Mutating a minibinder against an L,D-transpeptidase from Synergistales

Target sequence: MPEGVGASDLWIRIEKSAFRLDFCRGAEILASFPVALGSVTGDKEKRGDRRTPEGLFHVEQIQNASWWTHDFGDGQGPVEGAYGPWFIRLKTGWQGIGIHGTHDPGSIGTLVTEGCIRLLNDDIQWLRERTQVGMKVLIGP

Starting binder, 81 residues: NPEYGPFAEGFASEEEYIEAMKRQFLRFLRRALRKNADNPELRAYLREALRSVEAEEFDDYQEFQDKVDEVMARIEELLRQ

A model of the two together, with the target as the first chain:
């Protein structure tokens, strides 16, 4: 268990090498979900390097992302639903890192993001219902 | 995009970020209005929400987020009817 997490505390563990997010209470895993990760492996070193940062972080903000769009730069313009229903923003020391849904479930289990952690929409909804600001998030290799 | 949040990359200030997200939300509301031709109560609410959001100045991103949450919750309620 990471520092500051008691036996009854809820927290999130992301094992990047396993492409897995675990929702935990103390030492117990309550649920596990496959994830997509930053397209470059290794710990984030600079802005724009497309790596998912590693460390002990916490949930900073939870945002309804169902109205958000993303322009993938491919001439198709903004894509609706690109972030799924929720964006769980993490306080990492980097801007814009979070856990969110997707419009592309086929991407799960791959290195494809700009650094965020991508989940299936049903999985981010499950996680959102059990997440609050301040919850610890451990991201490891 | 992982860069959208308070002071996200590509914006010089929180104010610029809020304005960009406000424009995106207004586009969403306009799309919702077009997609719900047969729901008069929802359409009436969407028109009011458009007017209200467009006119309001938000002091920080949390204030904008609170407004969005209010509007989205009401839209969801009206869609269930």
């Amino acid at each position: 268990m990471p520092e500051g997490v008691g036996a009854s505390d809820l927290w999130i563990r992301i094992e990047k090498s396993a492409f897995r997010l675990d929702f935990c209470r103390g030492a117990e895993i309550l649920a596990s979900f496959p994830v997509a990760l930053g397209s470059v492996t290794g710990d984030k070193e600079k802005r724009g390097d497309r790596r998912t940062p590693e460390g002990l972080f916490h949930v900073e903000q939870i945002q309804n992302a169902s109205w958000w769009t993303h322009d993938f730069g491919d001439g198709q313009g903004p894509v609706e639903g690109a972030y799924g229903p929720w964006f769980i923003r993490l306080k990492t020391g980097w801007q814009g890192i979070g856990i969110h849904g997707t419009h592309d479930p086929g991407s799960i289990g791959t290195l494809v993001t700009e650094g965020c952690i991508r989940l299936l929409n049903d999985d981010i909804q499950w996680l959102r219902e059990r997440t609050q600001v301040g919850m610890k998030v451990l991201i490891g290799p | 995009n992982p860069e959208y949040g308070p002071f996200a990359e590509g914006f010089a200030s929180e104010e610029e970020y809020i304005e960009a997200m406000k424009r995106q939300f207004l586009r969403f509301l306009r799309r919702a209005l077009r997609k719900n031709a047969d729901n008069p109560e929802l359409r009436a609410y969407l028109r009011e929400a458009l007017r209200s959001v467009e006119a309001e100045e938000f002091d920080d991103y949390q204030e904008f987020q609170d407004k969005v949450d209010e509007v989205m919750a009401r839209i969801e309620e009206l869609l269930r009817q």

The site centers on a target loop bearing Trp67 and Trp68, with Arg47 and Glu80 in other loops and Gln61, Gln63 and Arg89 on strands. The binder meets it with its N-terminal loop and helices 1 and 3. All structures and outcomes here are computed rather than measured. Each mutant alters the binder and is compared with the current lead, initially the starting design.

1. What does Phe28Tyr do in helix 1? Result: It comes out ahead in the prediction and becomes the current lead. Both rings pack against target Trp67, so that contact alone does not explain the gain. The binder also shifts, bringing its Pro6 against target Tyr83.

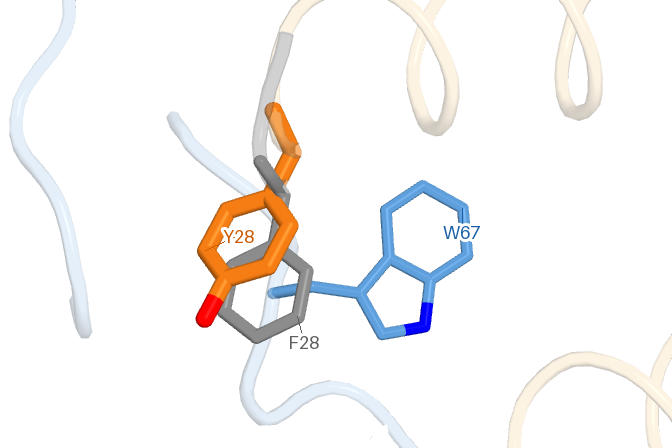
Phe28Tyr beside target Trp67, with the old side chain gray, the new one orange and target residues blue. Dashes in these pictures mark polar contacts in a single prediction; the discussion ignores those that don't recur across predictions.

2. How does Phe25Glu+Arg31Glu fare in the same helix? Result: Predicted binding is greatly reduced. Phe25 lies against target Trp67 and Arg31 forms a salt bridge with target Glu80, whereas the mutant has no reliable placement. Putting acids beside an aromatic ring and another acid could hurt at either spot.

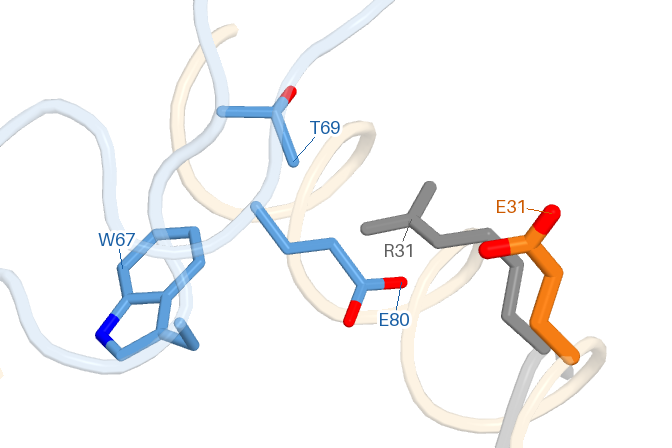
Arg31Glu laid onto the earlier pose, with target Trp67, Thr69 and Glu80.

3. What follows from Glu3Ser+Tyr28Asn? Result: This mutant ranks lower. Loop position 3 only grazes the target either way. As the binder shifts, Asn28 trades ring packing on target Trp67 for a hydrogen bond to its backbone, probably a poor exchange.

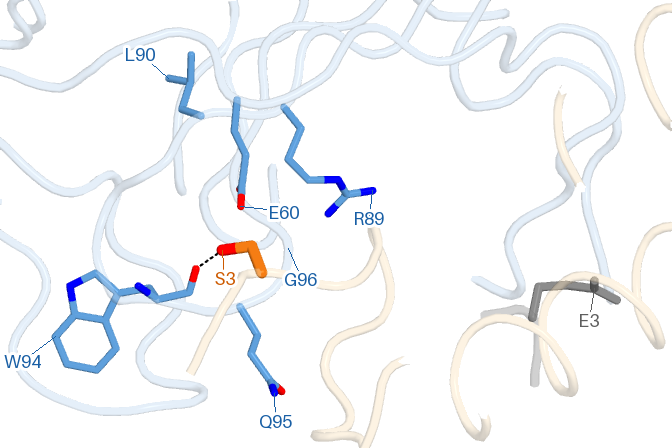
Glu3Ser near target Arg89, Gln95 and Gly96, with the old binder laid onto the new pose.

4. Does Glu9Asn+Gln65Ile make a difference? Result: Predicted binding is essentially unchanged, and the current lead stays. In the loop, Asn9 gives up a salt bridge to target Arg47 and a backbone hydrogen bond to target Gln95. In helix 3, Ile65 loses hydrogen bonds to the backbone of target Ile62 and Asn64. These links appear dispensable, though a shift in pose may compensate.

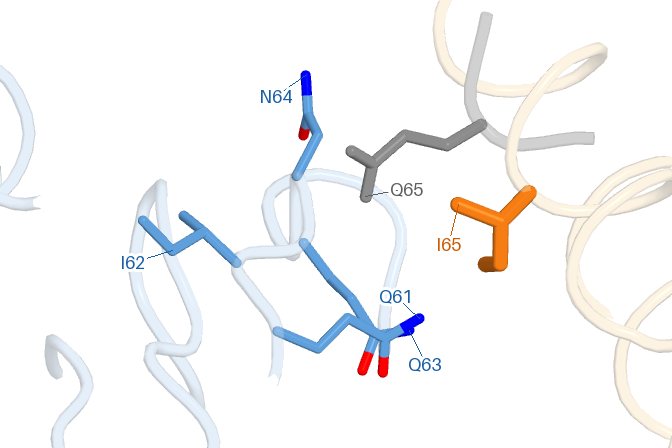
Gln65Ile with target Gln61, Ile62, Gln63 and Asn64.

5. What about Glu9Leu+Tyr28Phe? Result: The pair comes out behind in the prediction. Leu9 merely brushes target Arg47, while Phe28 still packs on target Trp67. Since the previous mutant loses the Glu9 salt bridge without penalty, undoing the tyrosine is a plausible cause, though leucine may contribute.

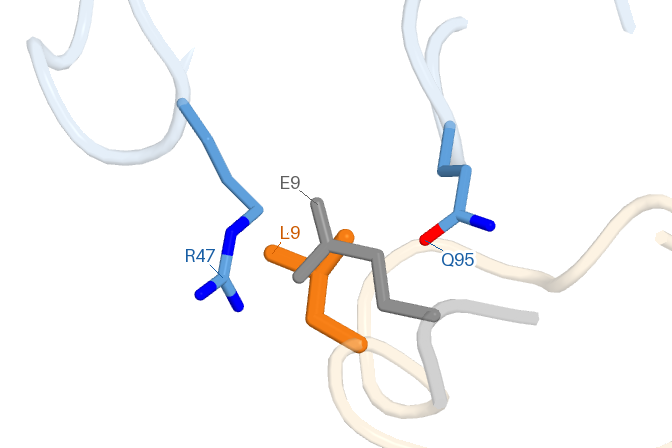
Glu9Leu with target Arg47 and Gln95.

6. What happens with Gln65Asn alone? Result: The ranking hardly moves. The shorter amide loses glutamine's hydrogen bonds to the target backbone and only skims target Gln61 and Gln63, while binder Phe7 picks up target Tyr83. Again those bonds seem optional, and the mutation is not kept.

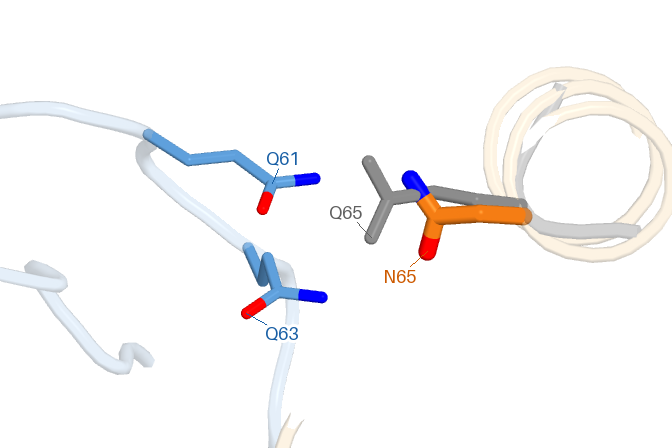
Gln65Asn near target Gln61 and Gln63, with the old binder laid onto the new pose.

7. Where does Glu3Arg+Phe25Tyr+Lys35Glu land? Result: Predicted affinity falls. Arg3 finds no lasting partner, and Tyr25 preserves the packing on target Trp67. Glu35, in helix 1, abolishes lysine's salt bridge to target Glu80, making that charge reversal the likeliest cause, although it is not tested alone.

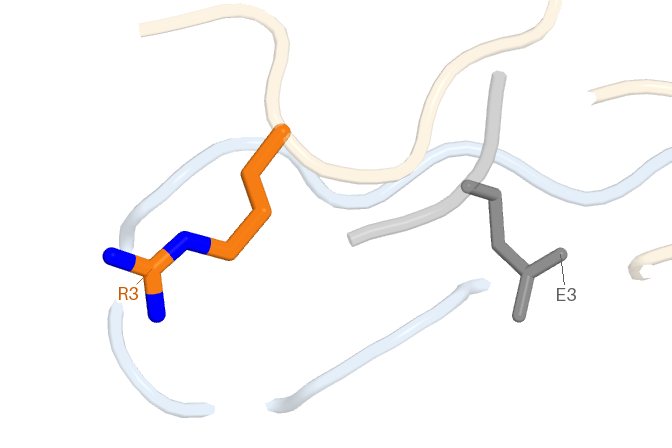
Glu3Arg, with the old binder laid onto the new pose and no target residue near enough to draw.

8. How does Gln24Asn affect helix 1? Result: It is computed to be unfavorable. Both amides pack against target Trp67, so the contacts offer no clear explanation. Asparagine is shorter and generally less suited to helices, and either property could matter.

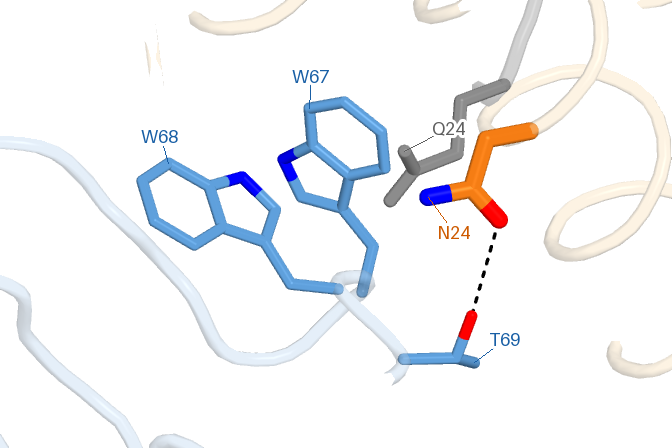
Gln24Asn with target Trp67, Trp68 and Thr69.

9. What comes of Pro6Trp+Phe25Arg? Result: The mutant ranks far lower and cannot be placed with confidence. In the current lead, Pro6 nestles against target Trp68, Tyr83 and Phe87, with a backbone hydrogen bond to target Arg89. Tryptophan may be too bulky there, and Arg25 may be a poor substitute for a nonpolar ring on target Trp67.

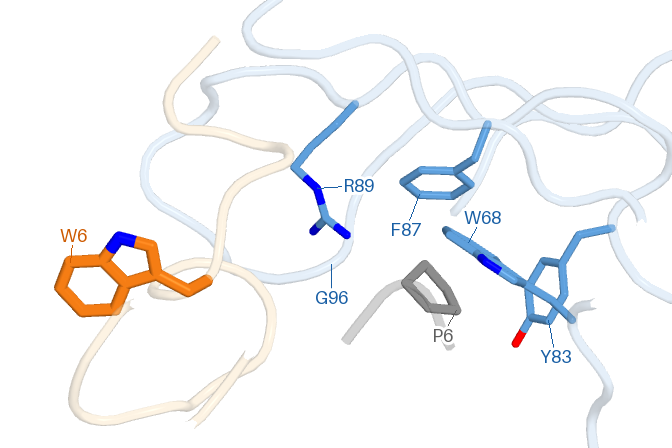
Pro6Trp laid onto the earlier pose, with target Trp68, Tyr83, Phe87 and Arg89.

10. And Phe25Leu+Tyr61Arg? Result: It ranks about level, so neither mutation is kept. Leu25 still packs on target Trp67, suggesting that a ring is not essential. In helix 3, Arg61 loses tyrosine's contacts with target Gln61 and Gln63, perhaps offset by binder Met72 and Glu76 now reaching target Asn64.

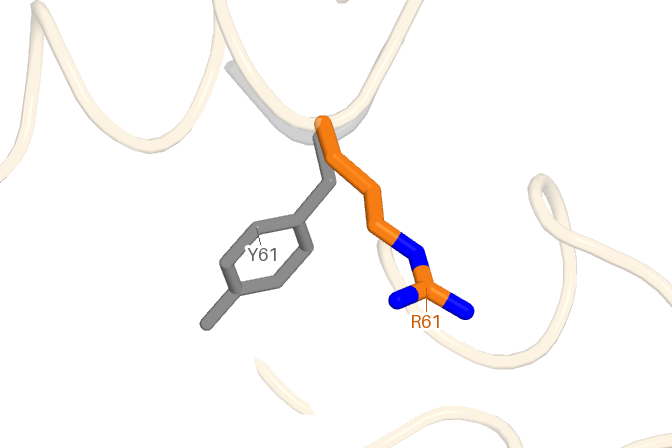
Tyr61Arg, with the old binder laid onto the new pose and no target residue within drawing range.

11. What is the effect of Gln24Met+Lys35Arg? Result: Predicted binding is improved, and both mutations enter the current lead. Met24 packs on target Trp68 as well as Trp67, as suits a long, flexible, nonpolar side chain. Arg35 maintains the salt bridge to target Glu80, and binder Glu9 gains a backbone hydrogen bond to target Arg47. Either mutation could be responsible.

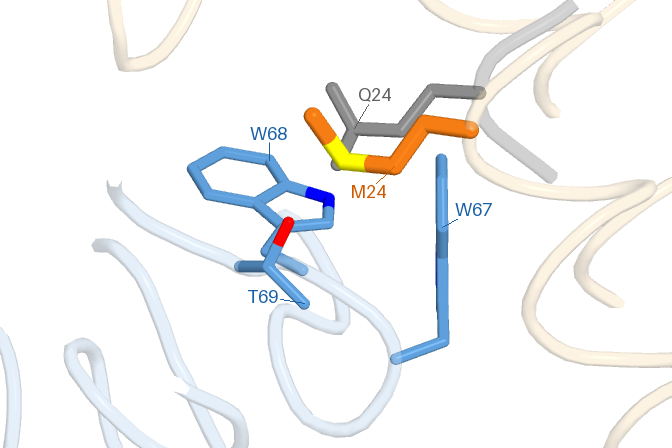
Gln24Met with target Trp67, Trp68 and Thr69.

12. Does Tyr4Leu matter in the N-terminal loop? Result: Predicted affinity holds about steady. Tyr4 rests on target Gln95, whereas leucine only grazes target Arg89. That packing seems to contribute little, and the current lead stands.

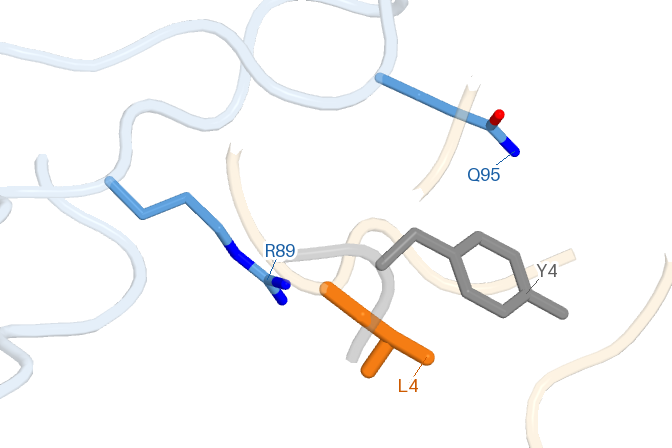
Tyr4Leu with target Arg89 and Gln95.

13. How does Arg31Gln compare? Result: It ranks lower. Arginine both packs against target Glu80 and pairs with its charge, while glutamine offers only a hydrogen bond. A neutral donor appears to be an incomplete replacement.

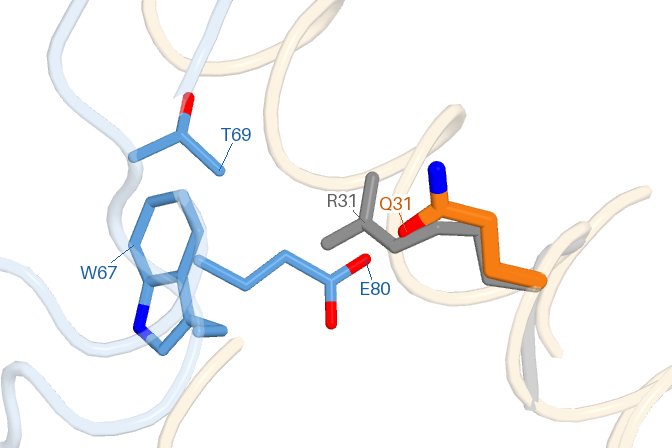
Arg31Gln with target Trp67, Thr69 and Glu80.

14. What does Glu9Leu+Met21Ile+Phe64Asn bring? Result: Predicted affinity falls steeply. Leu9 lets go of target Arg47 and Gly48. In helix 1, Met21 spans target Trp67 and Trp68, but Ile21 scarcely reaches Trp67, and in helix 3, Asn64 loses phenylalanine's contact with that ring. The binder shifts and makes new contacts elsewhere. Uncovering the tryptophans is a likely cause, though no single mutation can be blamed.

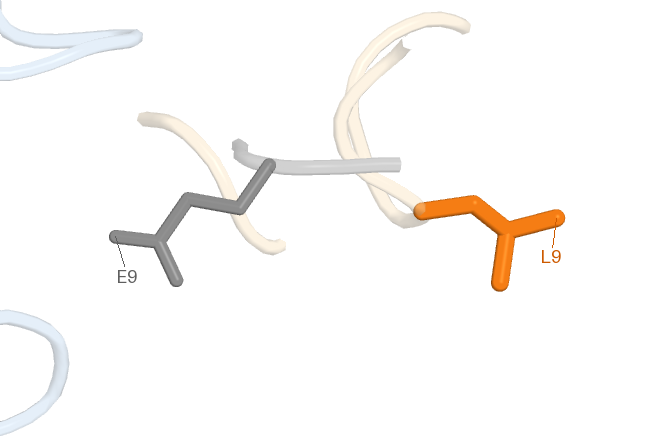
Glu9Leu, with the old binder laid onto the new pose and no target residue close enough to show.

15. What happens with Arg31Met? Result: It comes out far behind in the prediction. Methionine still packs against target Glu80 but cannot form the salt bridge. This points to charge, more than side-chain length, as arginine's contribution.

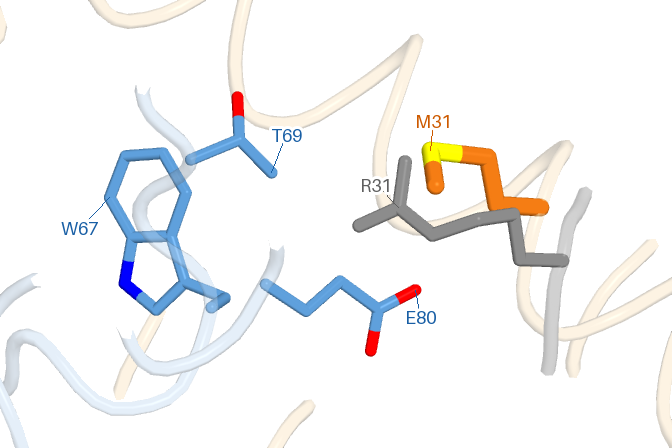
Arg31Met with target Trp67, Thr69 and Glu80.

16. How does Glu3Asn+Gln65Glu+Val71Ile perform? Result: It ranks higher and becomes the current lead. Positions 3 and 71, the latter in helix 3, have no persistent target contact before or after. Gln65 by now only brushes target Gln63, whereas Glu65 hydrogen-bonds to target Gln61 and Gln63, whose amides can donate to a carboxylate. Binder Pro6 also gains packing on target Phe87. Glu65 is the most visible contributor, but its effect is not isolated.

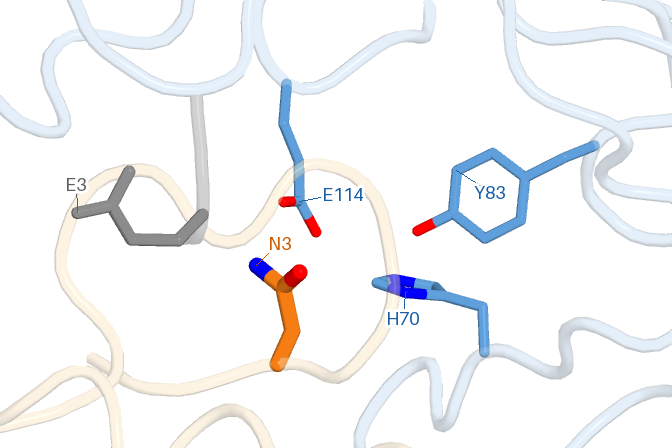
Glu3Asn near target His70, Tyr83 and Glu114, with the old binder laid onto the new pose.

17. What about Phe25Met? Result: Predicted binding is much the same, and Phe25 stays. Methionine packs on target Trp67 as phenylalanine does. Together with the leucine mutant, this suggests that various nonpolar side chains can serve here.

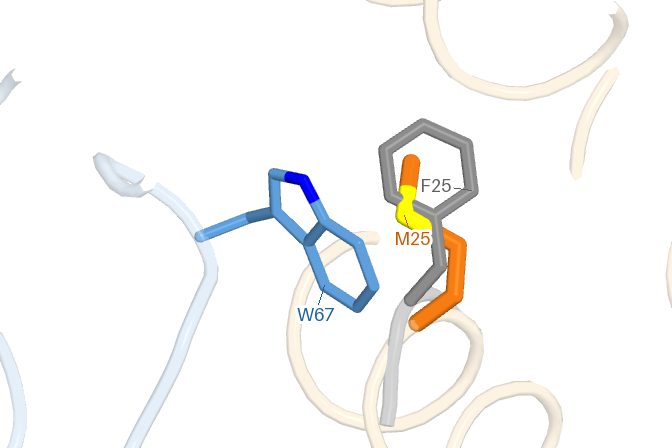
Phe25Met beside target Trp67.

18. Where does Arg31Tyr rank? Result: It is computed to be strongly unfavorable. Tyrosine makes only glancing contact with target Glu80, and the salt bridge is gone. A bridge regained between binder Glu9 and target Arg47 apparently cannot make up for it.

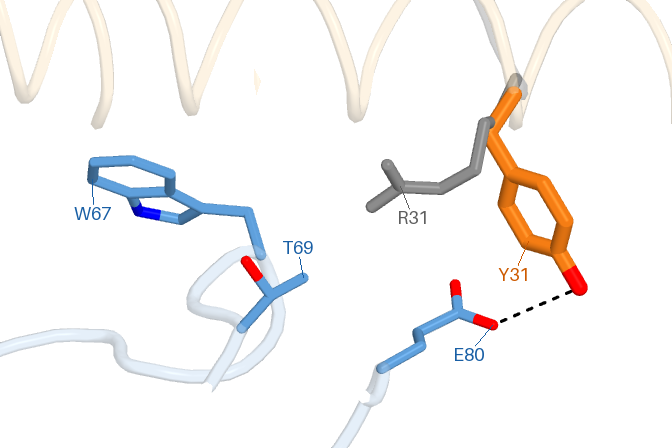
Arg31Tyr with target Trp67, Thr69 and Glu80.

19. What does Tyr61Glu do in helix 3? Result: Predicted affinity rises, and the mutation is kept. Tyr61 only skims target Gln63 at this stage, while glutamate forms a salt bridge with target Arg89. The binder shifts, so that its Phe7 packs on target Trp68 and its Tyr17 hydrogen-bonds to target Gln63, although its Glu65 releases target Gln61. The new charge pair probably drives the gain.

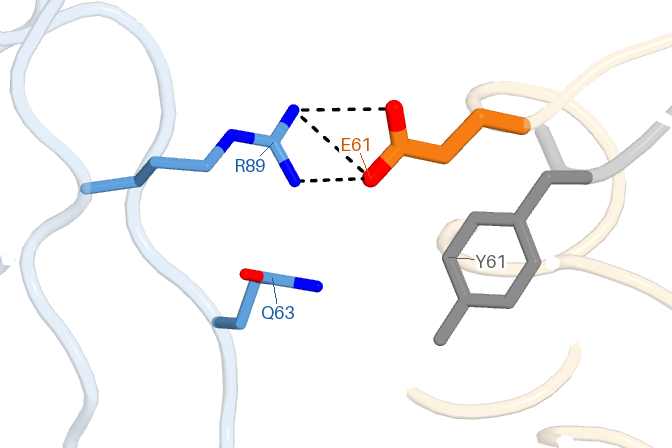
Tyr61Glu with target Gln63 and Arg89.

This mutant is the best design overall, ranking far above the start with a confidently predicted interface. It carries Glu3Asn+Gln24Met+Phe28Tyr+Lys35Arg+Tyr61Glu+Gln65Glu+Val71Ile.

Final sequence: NPNYGPFAEGFASEEEYIEAMKRMFLRYLRRALRRNADNPELRAYLREALRSVEAEEFDDEQEFEDKVDEIMARIEELLRQ

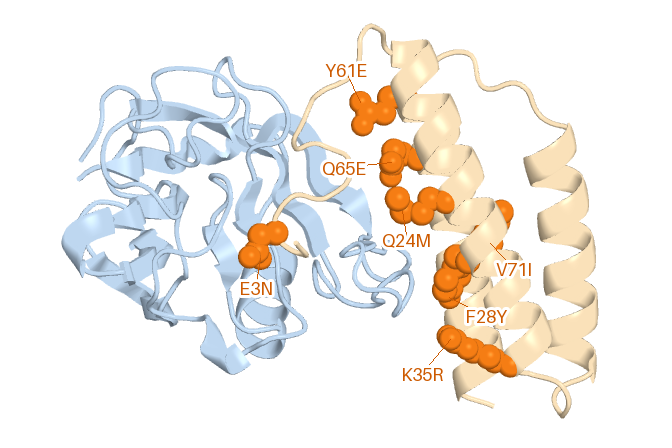
The final complex, with the target pale blue, the binder pale orange and side chains that differ from the start as orange spheres.

The predictions favor a broad, mostly nonpolar cover for target Trp67 and Trp68. Binder Met21 and Met24 reach both rings, Phe7 meets Trp68, and Phe25, Tyr28, Phe64, Val68 and Met72 surround Trp67. Tyrosine is preferred to phenylalanine at position 28, while position 25 accepts methionine and apparently leucine.

Around this patch, they favor complementary charges: binder Arg31 and a basic residue at 35 facing target Glu80, and binder Glu61 facing target Arg89. Binder Glu65 suits target Gln63, though that position tolerates other residues.

Above all, the predictions argue against replacing binder Arg31, and against asparagine at position 24. With less certainty, since these come from combined mutations, they also discourage acids at 31 or 35, charges at 25, asparagine at 28 or 64, isoleucine at 21, leucine at 9 and tryptophan at 6.